The target is a TetR family transcriptional regulator C-terminal domain-containing protein from Mycobacteriaceae.

Target sequence: MHHADSWAGLKRWSEQVVESHRVLDGPFACPLGSMAAELKNDPAYLPHLDAAFRRWEEPLARGLEVMRERGQLTRQSDPDRLAQSIVAAVQGGLMMAQIHDDGTVFEDAVENALLSLRRRATPRRRTVAAKS

Starting minibinder, 77 residues: MEEEELEKAGKKFVKSLRKALYSSPNGSLDKDEIVKLLRNFAKQSKDVFSDYIKDLDKQELLKLTLDFIIEYADEIL

This is the structural model for those sequences.
Amino acid sequence: MHHADSWAGLKRWSEQVVESHRVLDGPFACPLGSMAAELKNDPAYLPHLDAAFRRWEEPLARGLEVMRERGQLTRQSDPDRLAQSIVAAVQGGLMMAQIHDDGTVFEDAVENALLSLRRRATPRRRTVAAKS
Amino acid sequence: MEEEELEKAGKKFVKSLRKALYSSPNGSLDKDEIVKLLRNFAKQSKDVFSDYIKDLDKQELLKLTLDFIIEYADEIL
Repeated sequence: MHHADSWAGLKRWSEQVVESHRVLDGPFACPLGSMAAELKNDPAYLPHLDAAFRRWEEPLARGLEVMRERGQLTRQSDPDRLAQSIVAAVQGGLMMAQIHDDGTVFEDAVENALLSLRRRATPRRRTVAAKS
Repeated sequence: MEEEELEKAGKKFVKSLRKALYSSPNGSLDKDEIVKLLRNFAKQSKDVFSDYIKDLDKQELLKLTLDFIIEYADEIL
């Protein structure tokens, strides 16, 4: 996965996510999403499914954490919760694109997740020059 | 089974799983299809991996598939 620790990196990540889920003759597909759909109603698999989704969320959360440390996101931002919300949008978008047989549904869901994340952007980072 | 051999097998299987999903008309595989894919993959692998798989039941094979996905998320994101 490309580095997603900047606004430009997040845009590249989103483009890669869309392209990496494209399938030859049908709807978009995701191995983890497919497994979740099949297994989520059986409690025996829930710990493994939880760990699997957290593994996919972690790189995104780490990049968002770097962005917060650099002042690109507000201090109130919660990188783990934001990453979880973005992955939720990806999974929901994949499901709906399959149902509607329309990949733009998925593309829009990913774009809207990033748009929502922009609400956490700092309006302007104040640079404090040393004053004597 | 040596951890290095399991890691190599797991990475290859996750790529096969992704390829099978991309080739699927519905973009999905059910439990039986996933288990069949893993068993067929094991038949093509070296004896160590094949022996490791042959004694596992359906639930254990599905958990193993998730373990591969967890460990090698970068191969299938």

The structures here are computed rather than measured, so every effect on binding is a prediction.

## Candidate 1: L21K, D30L

L21K puts a charge on the binder's first helix, where Leu21 rests against target Pro31 and Ser34. D30L replaces a loop residue that grazes target Glu38. Predicted affinity is lower, so the starting design remains the parent sequence. Lys21 forms a salt bridge with target Asp25 but leaves Pro31 and Ser34, suggesting that the charge pair does not repay the lost packing.

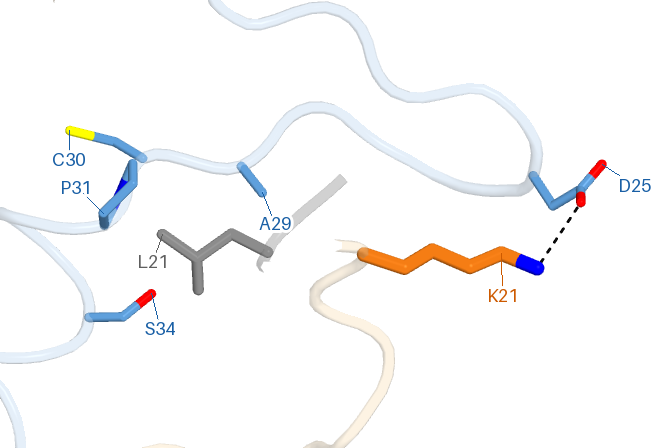
L21K near target Asp25, Pro31 and Ser34, with the old side chain gray, the new one orange and target residues blue. The close-ups each come from a single predicted structure, whose polar contacts are dashed; the text counts only contacts that most of the models share.

## Candidate 2: L21M, L66F, L77H

L21M revisits the Pro31 contact. L66F enlarges a fourth-helix leucine nestled among target Met35, Leu39, His48 and Leu49, while L77H changes the last residue, which meets target Ser20 and Trp56. This is a poorer predicted binder. Met21 and Phe66 keep their partners, but His77 loses a backbone hydrogen bond to Ser20 and most contact with Trp56. A looser tail may contribute.

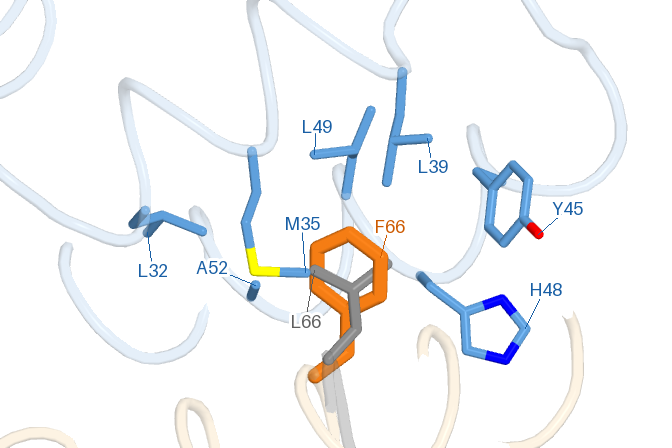
L66F among target Met35, Leu39, His48 and Leu49.

## Candidate 3: L21K, K31I, Q59H

L21K returns with K31I and Q59H. In the second helix, Lys31 lies against target Glu38 and Leu39; in the fourth, Gln59 touches target Tyr45. The combination is expected to reduce affinity sharply. No reliable bound arrangement emerges, so contacts cannot explain the loss.

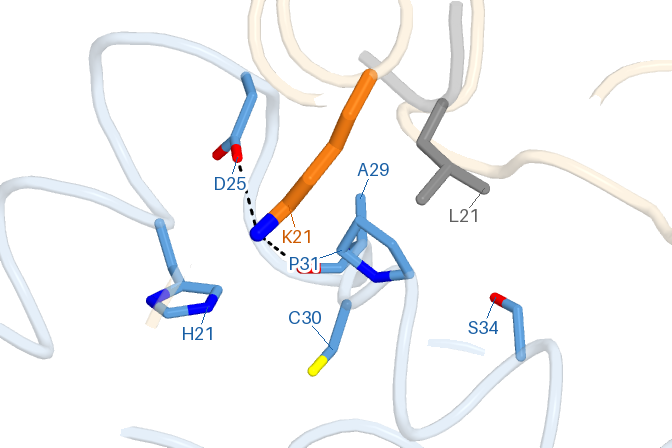
L21K with target Asp25, Pro31 and Ser34.

## Candidate 4: L17P, S28N

L17P alters a first-helix leucine at the edge of target Pro31, and S28N a loop serine that skims target Ser34. Predicted affinity is far lower, and the binder's placement is uncertain. Proline lacks the backbone hydrogen that helices use for bonding, so it may disrupt the first helix.

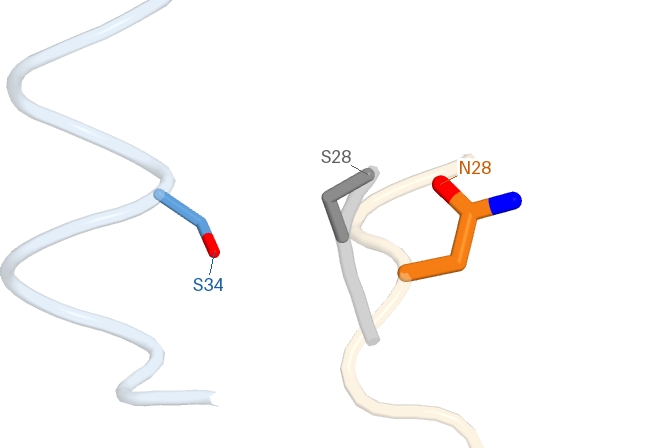
S28N beside target Ser34.

## Candidate 5: I34T, K63I

I34T shrinks a second-helix residue that touches target Met35. K63I removes a charge from the fourth helix, against target Tyr45 and His48. The pair is predicted to strengthen binding, and both enter the parent sequence. Ile63 keeps both partners, Thr34 eases away from Met35, and binder Glu71 gains a salt bridge to target Arg55. A compact nonpolar side chain may suit the two rings, though neither substitution is tested alone.

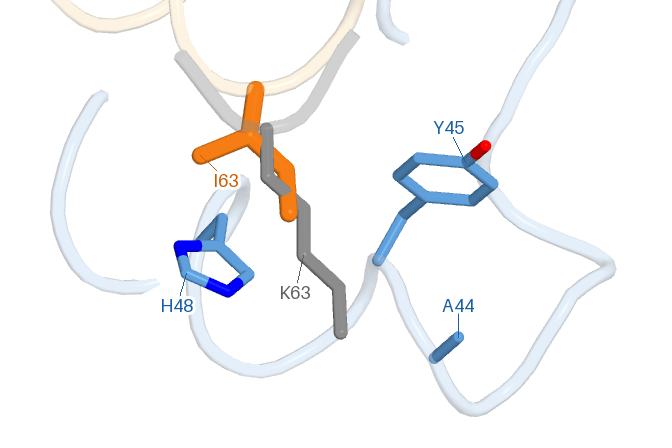
K63I beside target Ala44, Tyr45 and His48.

## Candidate 6: Y22V, I63F

Y22V removes a first-helix tyrosine that now touches target Ala29 and hydrogen-bonds to its backbone. I63F brings a ring to target Tyr45 and His48. The result is a poorer predicted binder. Val22 contacts target Val23 instead, Phe63 gains no partners, and binder Glu71 loses its salt bridge. The missing polar contacts could account for the drop.

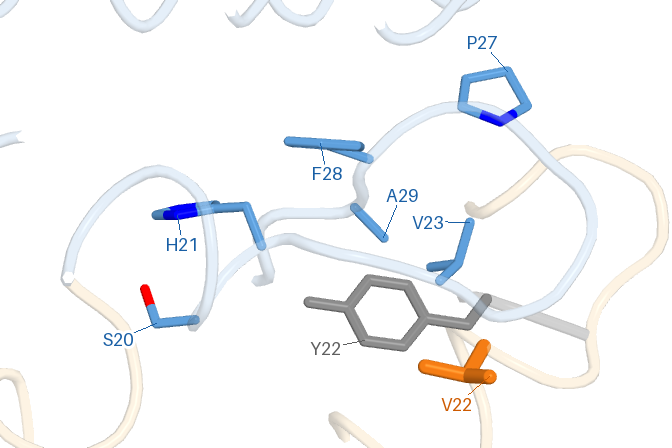
Y22V near target Ser20, Val23 and Ala29.

## Candidate 7: Q59K, I70K

Two lysines enter the fourth helix: Q59K beside target Tyr45, and I70K where isoleucine meets target Ala52, Arg55 and Trp56. Predicted affinity is higher, and both are carried forward. Lys59 keeps Tyr45 and pairs with target Asp42. Lys70 lies along target Ala51, Ala52 and Arg55, while binder Asp74 takes over the Arg55 salt bridge from Glu71. The added charge pair may help, as may lysine's long hydrocarbon stem over the alanines.

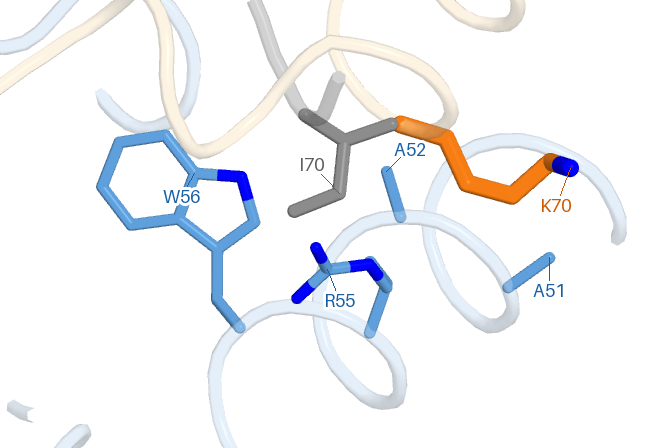
I70K with target Ala51, Ala52, Arg55 and Trp56.

## Candidate 8: R18K, Y22S, A73Q

In the first helix, R18K changes a contact with target Pro31, and Y22S trims a ring now against target Leu24 and Ala29. A73Q lengthens a fourth-helix residue touching target Arg55 and Trp56. Together they are expected to enhance affinity, and all three join the parent sequence.

Lys18 keeps Pro31 and hydrogen-bonds to the backbone of target Ser20. Ser22 meets target Val23, and Gln73 rests on Trp56. Binder Leu17 and Leu29 also engage target Pro31 and Ser34, respectively, suggesting a better seated first helix and loop. The Arg55 salt bridge returns to binder Glu71.

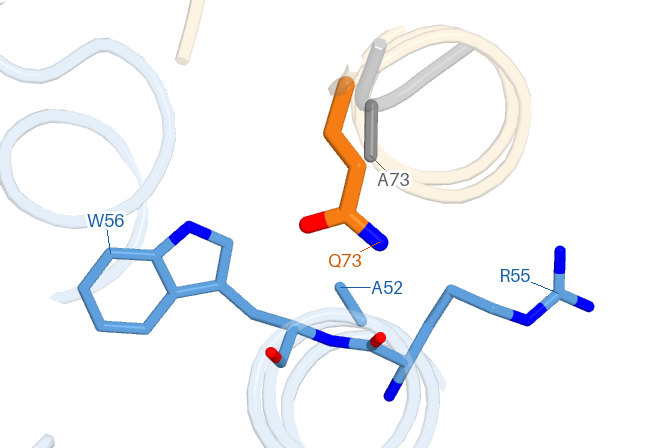
A73Q near target Ala52, Arg55 and Trp56.

## Candidate 9: K70I, Q73G

K70I removes a positive charge close to target Arg55, and Q73G deletes a side chain lying on target Trp56. The changes are predicted to weaken binding. Ile70 keeps target Ala52 and Arg55 but misses Ala51, and Gly73 makes no lasting contact. Lost packing and glycine's tendency to loosen helices probably outweigh any relief from repulsion.

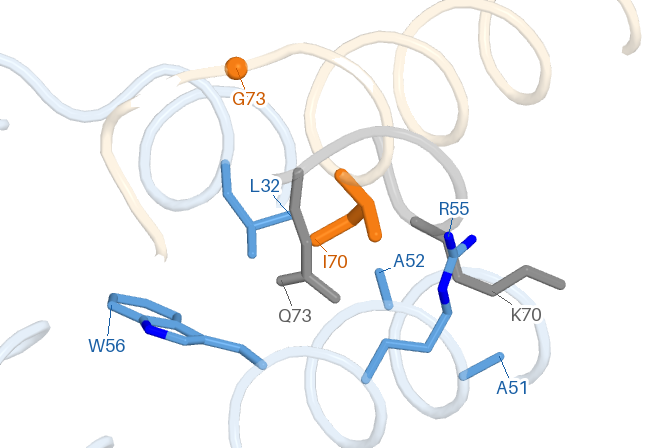
K70I and Q73G with target Ala51, Ala52, Arg55 and Trp56.

## Candidate 10: S24T, K70R, I76V

S24T alters a loop residue that brushes target Pro27, K70R keeps the charge beside target Arg55, and I76V shortens a side chain on target Pro31. Predicted affinity is essentially unchanged, and the parent sequence stays. Arg70 covers the same residues as lysine. Val76 lets go of Pro31, but binder Gln73 shifts there from target Trp56, perhaps compensating.

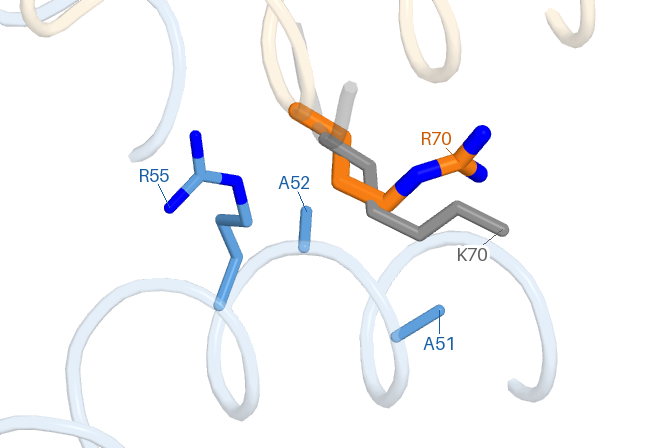
K70R beside target Ala51, Ala52 and Arg55.

## Candidate 11: L21V, Q73E

L21V shortens the leucine spanning target Pro31 and Ser34, while Q73E puts an acid against target Trp56. This candidate is a poorer predicted binder. Glu73 stays on Trp56, but Val21 reaches only Ser34, and binder Ile76 also leaves Pro31. Thinner coverage of that proline is a plausible cause.

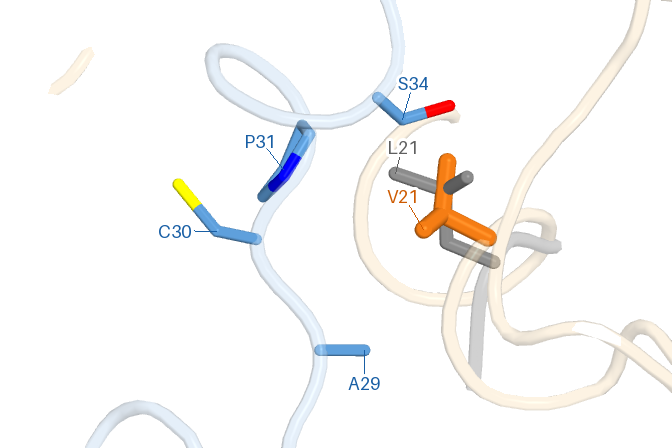
L21V near target Pro31 and Ser34.

## Candidate 12: K18W, S22W

K18W and S22W put tryptophans where Lys18 meets target Ser20 and Pro31 and Ser22 meets target Val23. Predicted affinity is lower. Trp18 retains Pro31 without the hydrogen bond to Ser20, Trp22 moves to target Leu24, and binder Ile76 slips off Pro31. The extra bulk apparently fails to replace what it displaces.

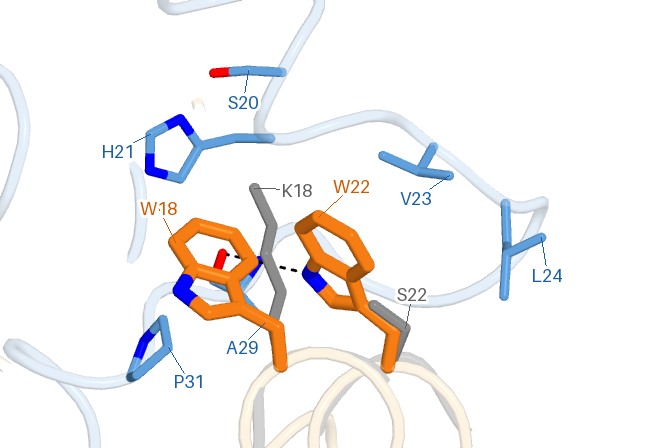
K18W and S22W with target Ser20, Val23, Leu24 and Pro31.

## Candidate 13: D30R, K31E, K59L

D30R and K31E reverse two charges near target Glu38, which Asp30 grazes and the Lys31 backbone hydrogen-bonds to. K59L replaces the lysine at target Asp42 and Tyr45. The set is predicted to weaken binding greatly. There is no dependable model of the complex, though repulsion between binder Glu31 and target Glu38 is one possible reason.

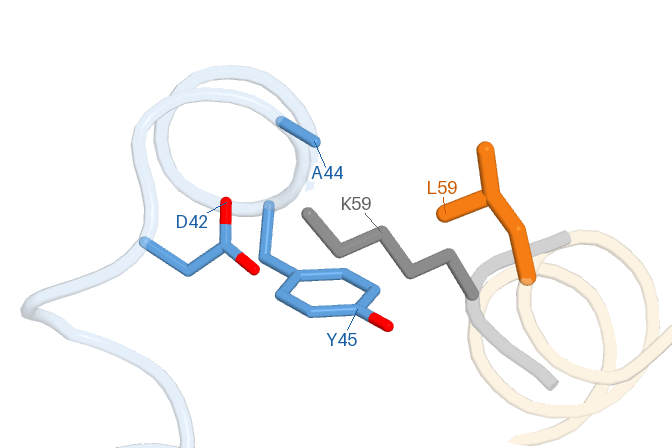
K59L with target Asp42, Ala44 and Tyr45.

## Candidate 14: L21I, K31R, T65Q

L21I reshapes the contact with target Pro31 and Ser34, K31R enlarges the residue at target Glu38 and Leu39, and T65Q extends a fourth-helix threonine on target Met35. These substitutions are expected to reduce affinity. Arg31 gains a salt bridge to Glu38 but leaves Leu39, Ile21 loses Ser34, and Gln65 holds Met35 as binder Thr34 releases it. Again, a new charge pair may not make up for lost packing.

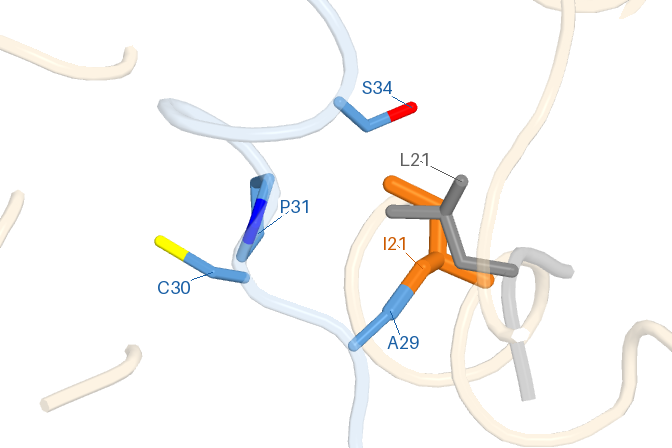
L21I beside target Pro31 and Ser34.

## Candidate 15: S22T, L62M, T65H

S22T adds a methyl group next to target Val23. In the fourth helix, L62M replaces a leucine against target Leu39 and Tyr45, and T65H brings a ring to target Met35. This is a much poorer predicted binder. Met62 trades Leu39 for Met35, while Thr22 and His65 hardly reach the target. Binder Leu17 and Lys18 both leave target Pro31, hinting that the first helix is dislodged.

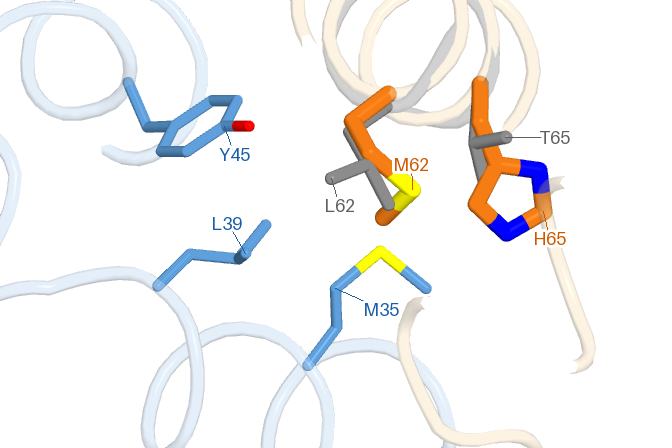
L62M and T65H near target Met35, Leu39 and Tyr45.

## Candidate 16: K59V, L62V, L77S

Three side chains get shorter: K59V at target Asp42 and Tyr45, L62V at target Leu39 and Tyr45, and L77S at target Trp56. Predicted affinity is much lower. Val62 keeps its partners, Val59 cannot form the salt bridge, and Ser77 leaves Trp56. With binder Ile76 also off target Pro31, a poorly anchored tail may be part of the cost.

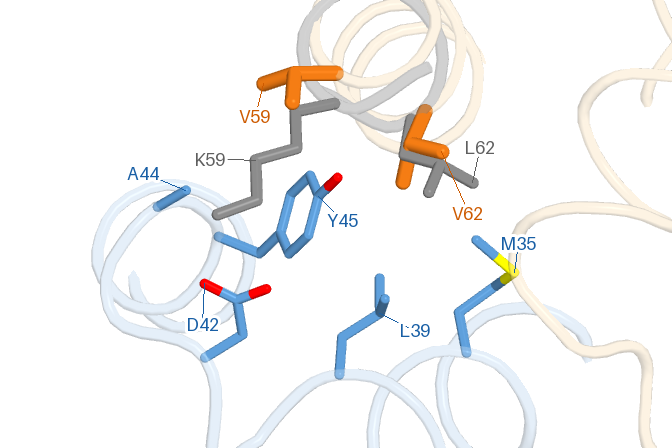
L62V and K59V among target Leu39, Asp42 and Tyr45.

## Candidate 17: S22N, K59S

S22N places an amide by target Val23, and K59S removes the lysine that pairs with target Asp42 and rests on Tyr45. Predicted affinity holds about level, so the parent sequence is retained. Asn22 still touches Val23, and Ser59 hydrogen-bonds to Tyr45. The Asp42 salt bridge therefore seems dispensable, at least when another polar contact replaces it.

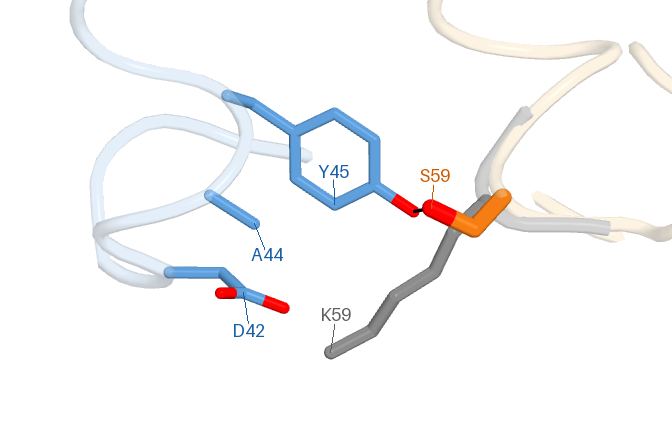
K59S beside target Asp42, Ala44 and Tyr45.

## What the predictions favor

The best design is candidate 8, a far better predicted binder than the start. It carries R18K, Y22S, I34T, Q59K, K63I, I70K and A73Q.

Final sequence: MEEEELEKAGKKFVKSLKKALSSSPNGSLDKDETVKLLRNFAKQSKDVFSDYIKDLDKKELLILTLDFIKEYQDEIL

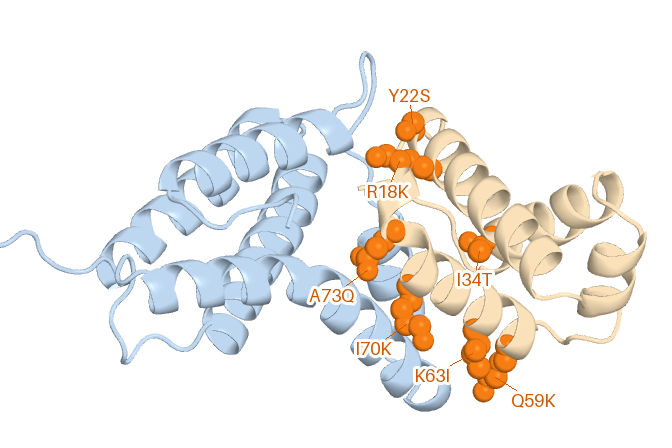
The final complex, with the target pale blue, the binder pale orange and side chains that differ from the start as orange spheres.

Every candidate changes several residues, so preferences at single positions are inferences. The predictions favor a nonpolar center, with binder Leu62, Ile63 and Leu66 covering the surface formed by target Met35, Leu39, Tyr45, His48 and Leu49, and a small Thr65 alongside. A second patch surrounds target Pro31, held by binder Leu17, Leu21, Ile69 and Ile76. Leucine looks best at binder position 21, and also at 77, where it meets target Trp56.

Around these patches, the predictions favor polar binder residues: lysine at 18 for the target Ser20 backbone, serine or asparagine at 22, lysine or serine at 59, lysine or arginine at 70, and glutamine at 73. Binder Lys31 is worth keeping against target Glu38 and Leu39.

They argue against proline or glycine in the contacting helices, new bulky rings at the interface, and trading close packing for a salt bridge.